Mutating a minibinder against a YwqK family antitoxin

Tyrosine is the signature residue of this site, recurring strand after strand among small hydrophobic and charged side chains. The target is a bacterial YwqK family antitoxin, possibly just one domain of it, and the binder is a 67-residue pair of helices joined by a loop.

Target sequence: MSPDPHTGMIEYADGSKVWYRDGQLHREDGPAIEYADGRKEWYRDGQLHREDGPAIEYADGRKEWYRDGQRHREDGPAIEYANGSKVWYRDGQRHREDGPAIEYADGRKEWYRDGQRVQTP

Starting binder: MEEEKEKIIRKLLASAFNFLKFLFKLEDIVSKIGPDDISEEIKKIIREARKGVIKFFYFLLKELKKL

This is the structural model for those sequences.
């Protein structure tokens, strides 16, 4: 089997870099998009994906976890906002079994199961 | 002729990438509201727009590969 599918890198005038393979965003050992302002995005076979860390690292410190193109994180919030707010997701939907699915920076909390808001425990 | 086609495709790729940058800047503005329902509704719209730009970007990459 040929190990050399069409693989490339594009560097833009602002210093941003994009890696691709077989016409899709892809990079095995790092982000597939490195934006000039410091934002980084990990892709596998065209989909946002990263197993051991956030798939999007924002320039302001916000982080988002993705699995196979969907927001998802098993052991923590799938979105960590720069201001400290946190949101839990499972398979693309707000969800948390053992606590609030949204923890706002100001202390407010909201509970969700499979994307639907539920009563506090 | 192939050289001219490649130049056009690369120009379109650059434009699509600039559109992706614009969309994430919009998302950054909305994210200052936090994770409430109105912010999430707007982000859904931005994510759908992003999916369209990504499909266009992938189409262009495949066309470039043919050259």
């Amino acid at each position: 089997m040929s190990p050399d599918p069409h693989t490339g890198m594009i560097e833009y005038a602002d210093g941003s870099k994009v890696w691709y393979r077989d016409g899709q965003l892809h990079r095995e050992d790092g982000p597939a998009i490195e934006y000039a302002d410091g934002r980084k995005e990990w892709y596998r076979d065209g989909q946002l994906h990263r197993e051991d860390g956030p798939a999007i690292e924002y320039a302001d410190g916000r982080k988002e976890w993705y699995r196979d193109g969907q927001r998802h994180r098993e052991d923590g919030p799938a979105i960590e906002y720069a201001n400290g707010s946190k949101v839990w997701y499972r398979d693309g939907q707000r969800h948390r079994e053992d606590g609030p699915a949204i923890e706002y920076a100001d202390g407010r909390k909201e509970w969700y199961r499979d994307g639907q808001r539920v009563q506090t425990p | 002729m192939e050289e001219e086609k490649e130049k056009i495709i690369r120009k379109l790729l650059a434009s699509a990438f600039n559109f992706l940058k614009f969309l994430f800047k919009l998302e950054d503005i909305v994210s200052k509201i936090g994770p409430d329902d109105i912010s999430e509704e707007i982000k859904k719209i931005i994510r759908e727009a992003r999916k369209g730009v990504i499909k266009f970007f992938y189409f262009l990459l495949k066309e470039l590969k043919k050259l």

All structures and binding outcomes here are computed predictions, with no assay behind them. Each step mutates the best binder so far, the parent, and is compared with it.

1. For p.Phe17Trp with p.Pro35Val, the predicted effect is a large loss of affinity. In the parent, Phe17 of the first helix lies against target Tyr12, Ser16, Val18, Ile33 and Tyr35, while the loop's Pro35 nestles among target Tyr81, Ser85, Val87, Ile102 and Tyr104. The variant cannot be placed reliably, so contacts cannot say which change is responsible. The starting binder stays the parent.

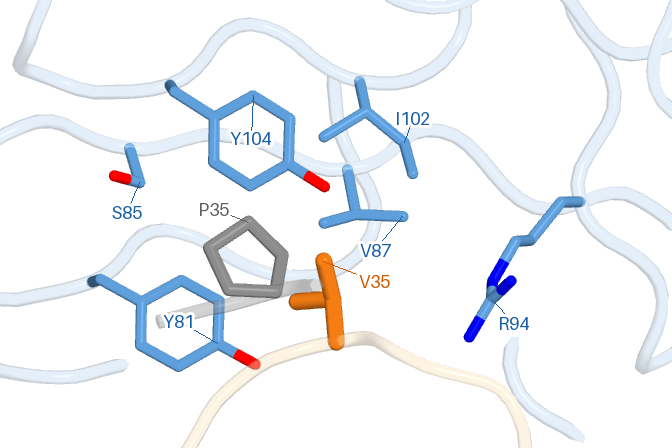
p.Pro35Val by target Tyr81, Val87 and Tyr104, with the old side chain gray, the new one orange and target residues blue. In every panel, a dashed line is a polar contact in that particular model; the text goes by what most predictions agree on, which may be fewer bonds.

2. p.Phe17Tyr and p.Gly34Glu are predicted to loosen the binder's hold. Tyr17 hydrogen-bonds to the backbone of target Glu11 but leaves Val18, Ile33 and Tyr35, perhaps because its hydroxyl suits that greasy patch poorly. The loop's Glu34 finds no lasting partner, and binder Asp28 and Ser31 release target Arg62. Neither mutation is kept.

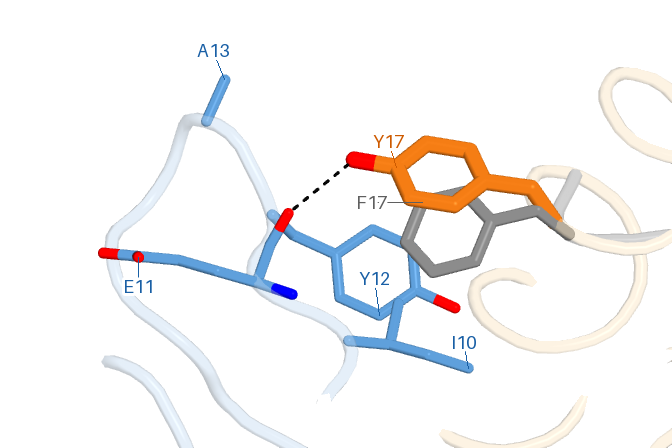
p.Phe17Tyr near target Ile10, Glu11 and Tyr12, with the old binder laid onto the new pose.

3. p.Phe24Ala and p.Glu27Gln, both in the first helix, produce tighter predicted binding. Ala24 still touches target Tyr35 and Arg39, and its backbone now hydrogen-bonds to the arginine. Gln27 trades a salt bridge to Arg39 for a hydrogen bond and removes a negative charge near target Glu64. Less bulk and less repulsion may both help the helix settle. This becomes the parent.

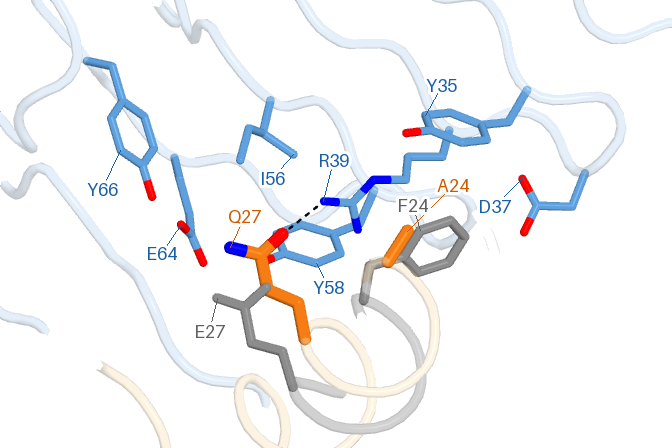
p.Glu27Gln and p.Phe24Ala beside target Tyr35, Arg39, Tyr58 and Glu64.

4. The variant with p.Ile33Ser and p.Tyr58Phe is predicted to bind less strongly. Ser33, in the loop, gains a backbone hydrogen bond to target Asn83, where isoleucine had no stable contact. Phe58, in the second helix, adds target Tyr20 and Leu25 to the tyrosine's contacts with Gly23 and Gln24. These gains do not explain the decline, and the parent stands.

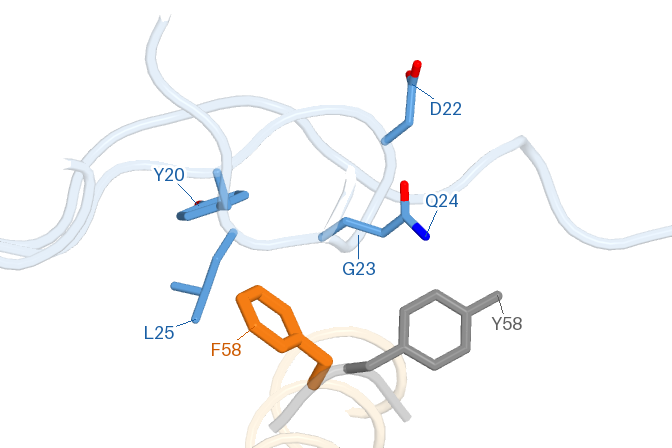
p.Tyr58Phe against target Tyr20, Gly23, Gln24 and Leu25.

5. With p.Leu13Met, p.Tyr58Gln and p.Lys65Glu, the modelled complex strengthens. Met13, like leucine, only grazes target Ile10 and Tyr12. Gln58 lies on target Gln24 and Leu25 and hydrogen-bonds to the Leu25 backbone. Near the binder's C-terminus, Glu65 leaves the lysine's partners, target Pro5 and His6, to touch Asp22 and bond to the Gly23 backbone. Gripping this loop's main chain plausibly helps, though no mutation is tested alone. All three carry forward.

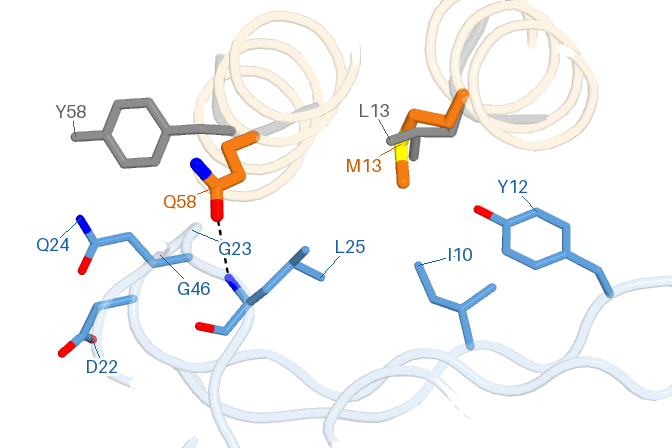
p.Tyr58Gln and p.Leu13Met with target Ile10, Tyr12, Gln24 and Leu25.

6. For p.Gln27Glu, p.Lys43Phe and p.Phe57Tyr, the prediction is affinity-neutral. Glu27 restores the salt bridge to target Arg39. In the second helix, Phe43 gives up the lysine's hydrogen bond to target Tyr81 and leans on Arg62. Tyr57 keeps the ring's packing on target Tyr12, Val18 and Leu25, adding a hydrogen bond to Tyr12. The exchanges seem to balance, and the parent stays.

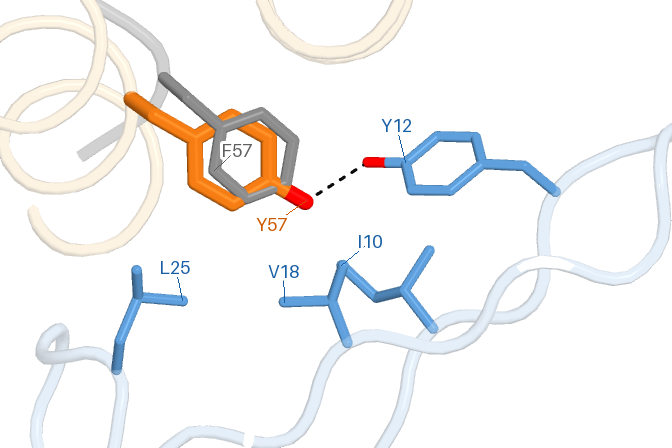
p.Phe57Tyr among target Tyr12, Val18 and Leu25.

7. p.Gln27Glu, p.Lys43Phe and p.Arg50Lys leave the predicted hold about as it was. Glu27 again pairs with target Arg39, now with Glu41 uncomfortably close, and Phe43 again rests on target Arg62. Lys50, midway along the second helix, loses the arginine's hydrogen bond to target Tyr35 but preserves its salt bridge to Glu41, suggesting that charge is the more important part. Nothing is adopted.

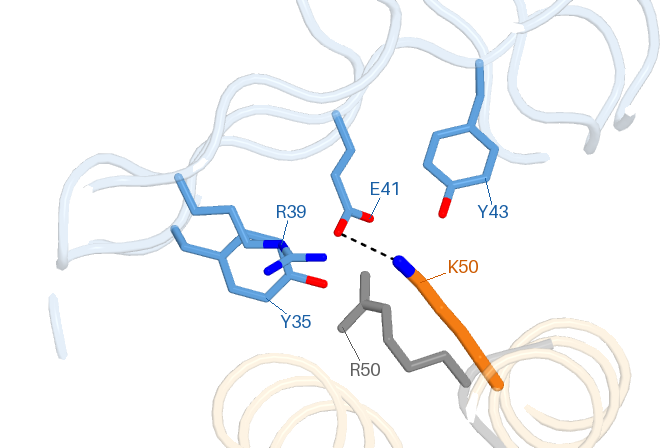
p.Arg50Lys near target Tyr35, Arg39 and Glu41.

8. p.Leu20Trp, p.Gln27Ile and p.Lys43Leu give much looser predicted binding. Trp20 reaches from the first helix to target Leu25, Ile33 and Tyr35, where leucine made only glancing contact, but binder Phe17 loses target Ile33. Ile27 cannot hydrogen-bond to target Arg39, and Leu43 lets go of target Tyr81. Crowding by the indole and lost polar bonds could each contribute. The parent is retained.

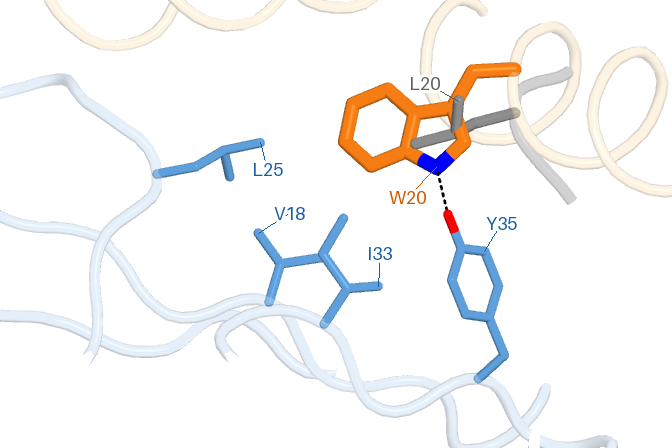
p.Leu20Trp beside target Leu25, Ile33 and Tyr35.

9. The p.Arg50Gln, p.Phe57Leu variant is expected to bind more weakly. Gln50 forfeits both the salt bridge to target Glu41 and the hydrogen bond to Tyr35. Leu57 just brushes target Tyr12, apparently too small to cover Val18 and Leu25 as the ring does. Either loss could account for the result, and both mutations are dropped.

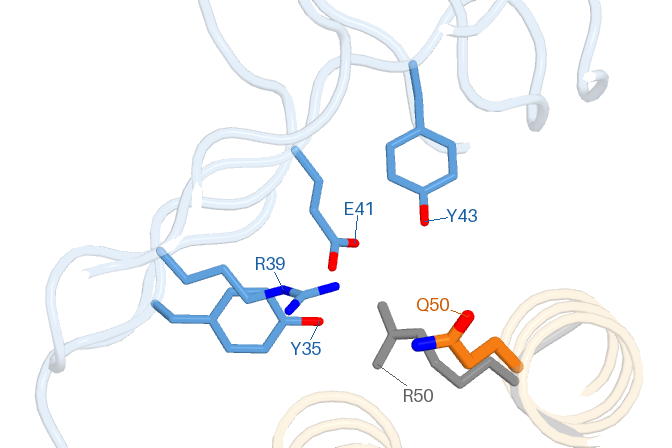
p.Arg50Gln with target Tyr35, Arg39 and Glu41.

10. With p.Lys43Phe and p.Phe57Tyr, the computed complex holds about as before. Phe43 this time moves from target Tyr81 to Arg71, and Tyr57 again adds a hydrogen bond to target Tyr12 while keeping its packing. This is step 6 without p.Gln27Glu, so glutamine and glutamate look interchangeable at binder position 27 in this background. The parent is unchanged.

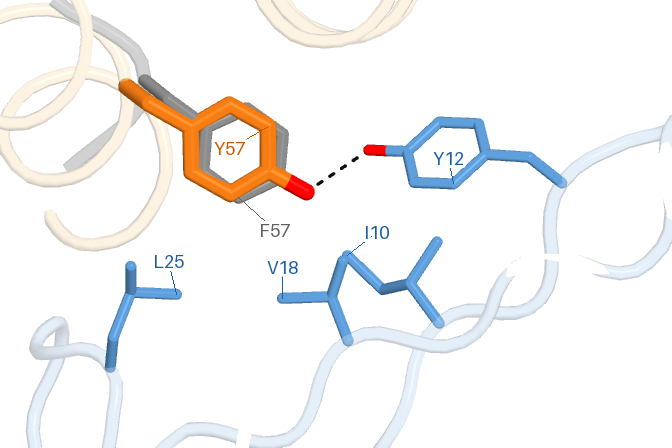
p.Phe57Tyr next to target Tyr12, Val18 and Leu25.

11. For p.Ser31Glu with p.Ile54Thr, the predicted effect on affinity is neutral. At the end of the first helix, where serine bonds to target Arg62, Glu31 reaches Arg71 and Tyr81. It also approaches target Glu64, however, and binder Glu40 loses its own salt bridge to Arg71. In the second helix, Thr54 keeps target Tyr43 but loses Leu25. Gains and losses may cancel, and neither mutation is kept.

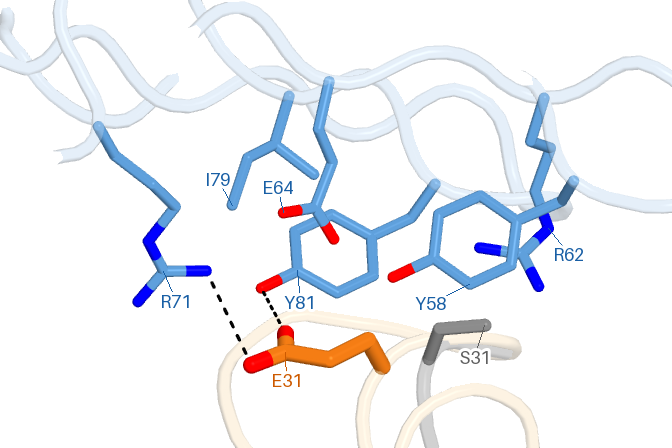
p.Ser31Glu among target Arg62, Glu64, Arg71 and Tyr81.

12. p.Lys32Leu and p.Pro35Met, both in the loop, tighten the predicted hold. Leu32 packs against target Tyr81 and Asn83, whereas lysine touched Ala82. Met35 takes over the proline's place on target Tyr81, Val87, Ile102 and Tyr104, giving up Ser85. A likely reading is that the two nonpolar side chains together cover this hydrophobic patch better. This is the new parent.

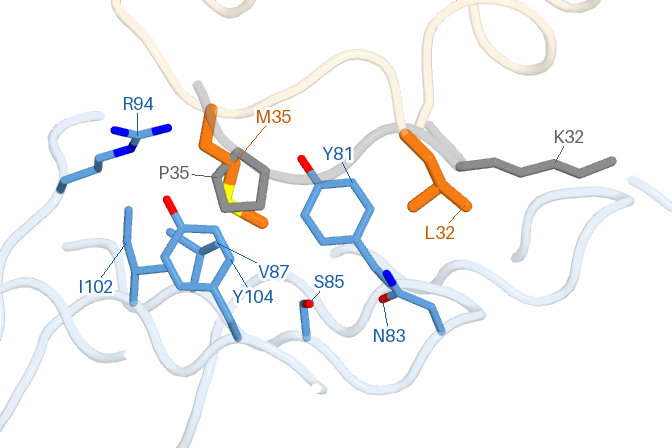
p.Pro35Met and p.Lys32Leu against target Tyr81, Asn83, Val87, Ile102 and Tyr104.

13. p.Ser31Ala, p.Leu32Tyr and p.Ile54Val yield roughly equivalent predicted binding. Ala31 touches target Arg62 without the serine's hydrogen bond, while binder Asp28 forms a salt bridge to that arginine. Tyr32 retains target Tyr81 and Asn83 and adds Arg62 and a bond to the Ala82 backbone. The shorter Val54 slips off target Leu25. These positions appear accommodating, but the parent stays.

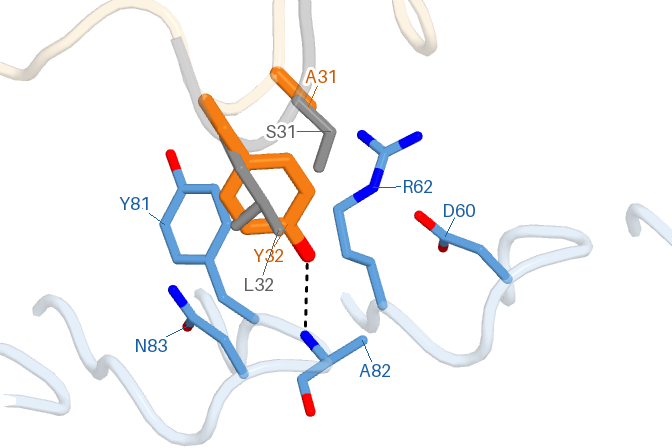
p.Leu32Tyr and p.Ser31Ala near target Arg62, Tyr81, Ala82 and Asn83.

14. The variant carrying p.Gln58Pro and p.Leu61Tyr is expected to bind far less strongly. Pro58 loses target Gln24, Gly46 and the bond to the Leu25 backbone, and proline is liable to distort a helix. Tyr61, a turn further on, loses the leucine's contact with target Tyr20. Both are left touching only target Gly23, and both are discarded.

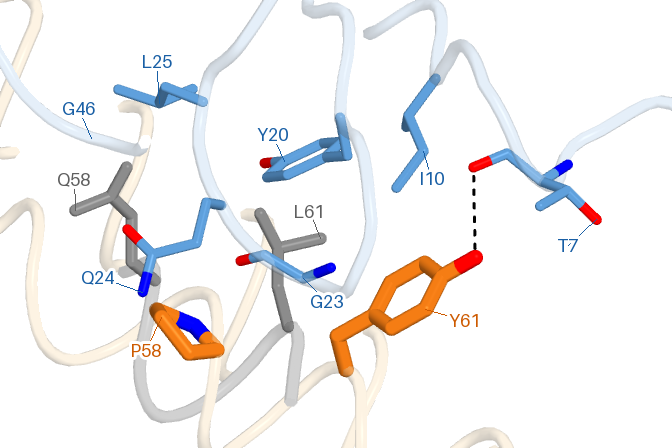
p.Leu61Tyr and p.Gln58Pro by target Tyr20, Gly23, Gln24 and Leu25.

15. With p.Met35Leu and p.Gln58Asp, the modelled complex weakens. Leu35 meets the same hydrophobic partners as methionine, but binder Leu32 comes away from target Tyr81 and Asn83. Asp58 still bonds to the backbone of target Leu25, yet no longer packs against that residue or Gly46. A reseated loop or the shorter, charged aspartate could be responsible. The parent stands.

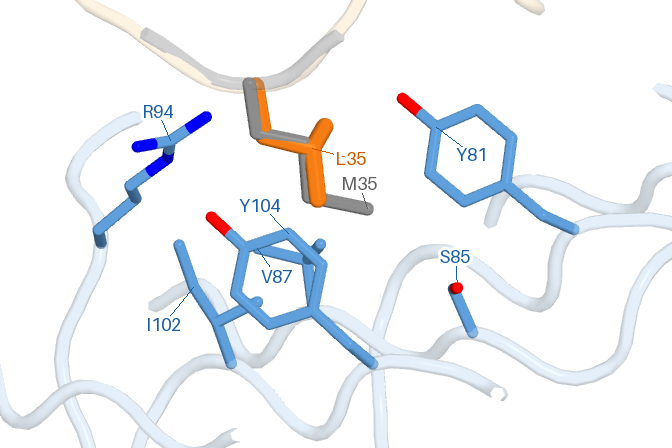
p.Met35Leu among target Tyr81, Val87, Ile102 and Tyr104.

16. For p.Arg50Phe with p.Leu61Phe, the prediction is reduced affinity. Phe50 lies against target Arg39 and Glu41 with no charge to offer the glutamate. Phe61 extends the leucine's contacts to target Ile10, Val18 and Leu25, while binder Ser31 and Leu32 lose their partners. The added packing seemingly cannot repay the losses, and neither mutation carries forward.

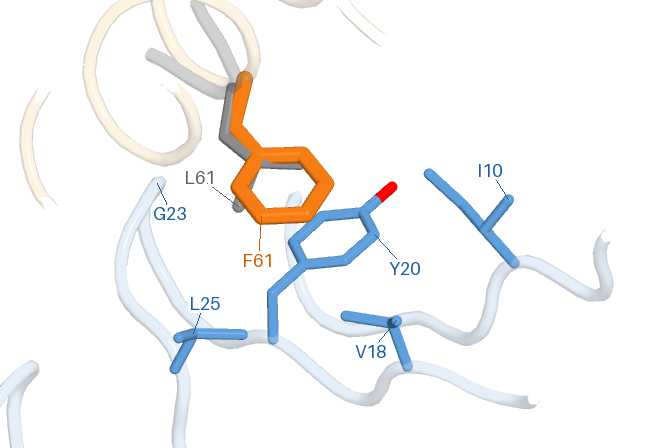
p.Leu61Phe against target Ile10, Val18, Tyr20, Gly23 and Leu25.

17. p.Gln27Val, p.Leu61Arg and p.Glu65Asn leave the predicted hold much looser. Val27 loses the hydrogen bond to target Arg39, as isoleucine did. Arg61 keeps the leucine's partners and bonds to target Tyr20, but brings charge to a largely nonpolar spot. Asn65 abandons target Asp22 and Gly23 for His6, and binder Leu32 again disengages. The cost may be shared, and the parent remains.

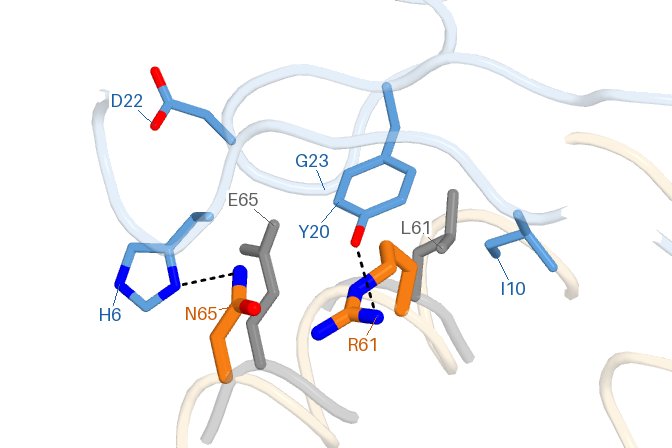
p.Glu65Asn and p.Leu61Arg near target His6, Tyr20, Asp22 and Gly23.

18. p.Arg50Leu, p.Phe57Lys and p.Gln58Asn produce far weaker predicted binding. No trustworthy pose emerges, so any explanation rests on the parent's contacts. The mutations remove the charge facing target Glu41, replace the ring on Tyr12, Val18 and Leu25 with a cation, and shorten the amide that reaches the Leu25 backbone. None is kept.

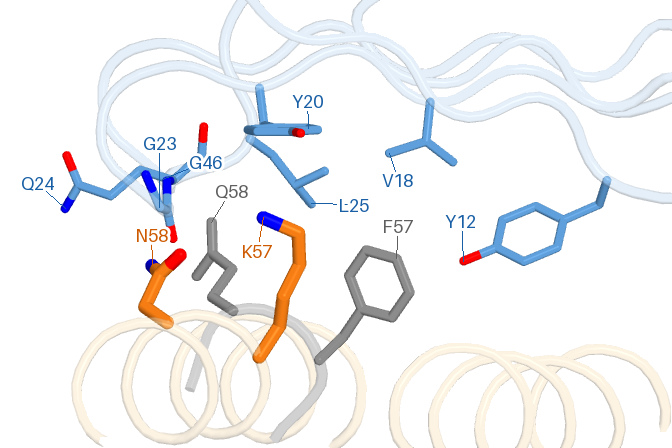
p.Gln58Asn and p.Phe57Lys by target Tyr12, Val18, Gln24 and Leu25, with the variant laid onto the earlier design's pose.

The best design is that of step 12, combining p.Leu13Met, p.Phe24Ala, p.Glu27Gln, p.Lys32Leu, p.Pro35Met, p.Tyr58Gln and p.Lys65Glu. It is predicted to bind far better than the starting binder, with a confidently modelled interface.

Final binder: MEEEKEKIIRKLMASAFNFLKFLAKLQDIVSLIGMDDISEEIKKIIREARKGVIKFFQFLLKELEKL

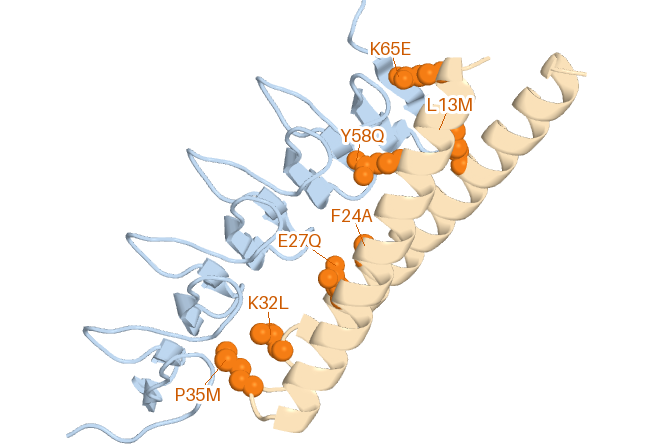
The whole final complex, with the target pale blue, the binder pale orange and side chains that differ from the start as orange spheres.

The predictions favor a binder that covers two hydrophobic patches and pairs with the polar residues between them, though every preference is inferred from mutations made in groups. The patch around target Tyr12, Val18 and Leu25 suits phenylalanine at binder position 17 and phenylalanine or tyrosine at 57, with leucine at 61 on neighboring Tyr20. The patch around target Tyr81, Val87, Ile102 and Tyr104 suits methionine at 35, with leucine or tyrosine at 32.

Between them, the favored binder has a small residue at 24, glutamine or glutamate at 27 facing target Arg39, and arginine or lysine at 50 facing target Glu41. Gln58 and Glu65 secure the backbone of the target loop from Asp22 to Leu25. Binder positions 31, 43 and 54 allow some variation.

The predictions argue against larger rings at 17 or 20, branched aliphatic residues at 27 or 35, losing the charge at 50 or the ring at 57, proline or shorter polar residues at 58, and aromatics or arginine at 61. Extra local contacts are a poor guide on their own, since several variants gain them and are still predicted to bind more weakly.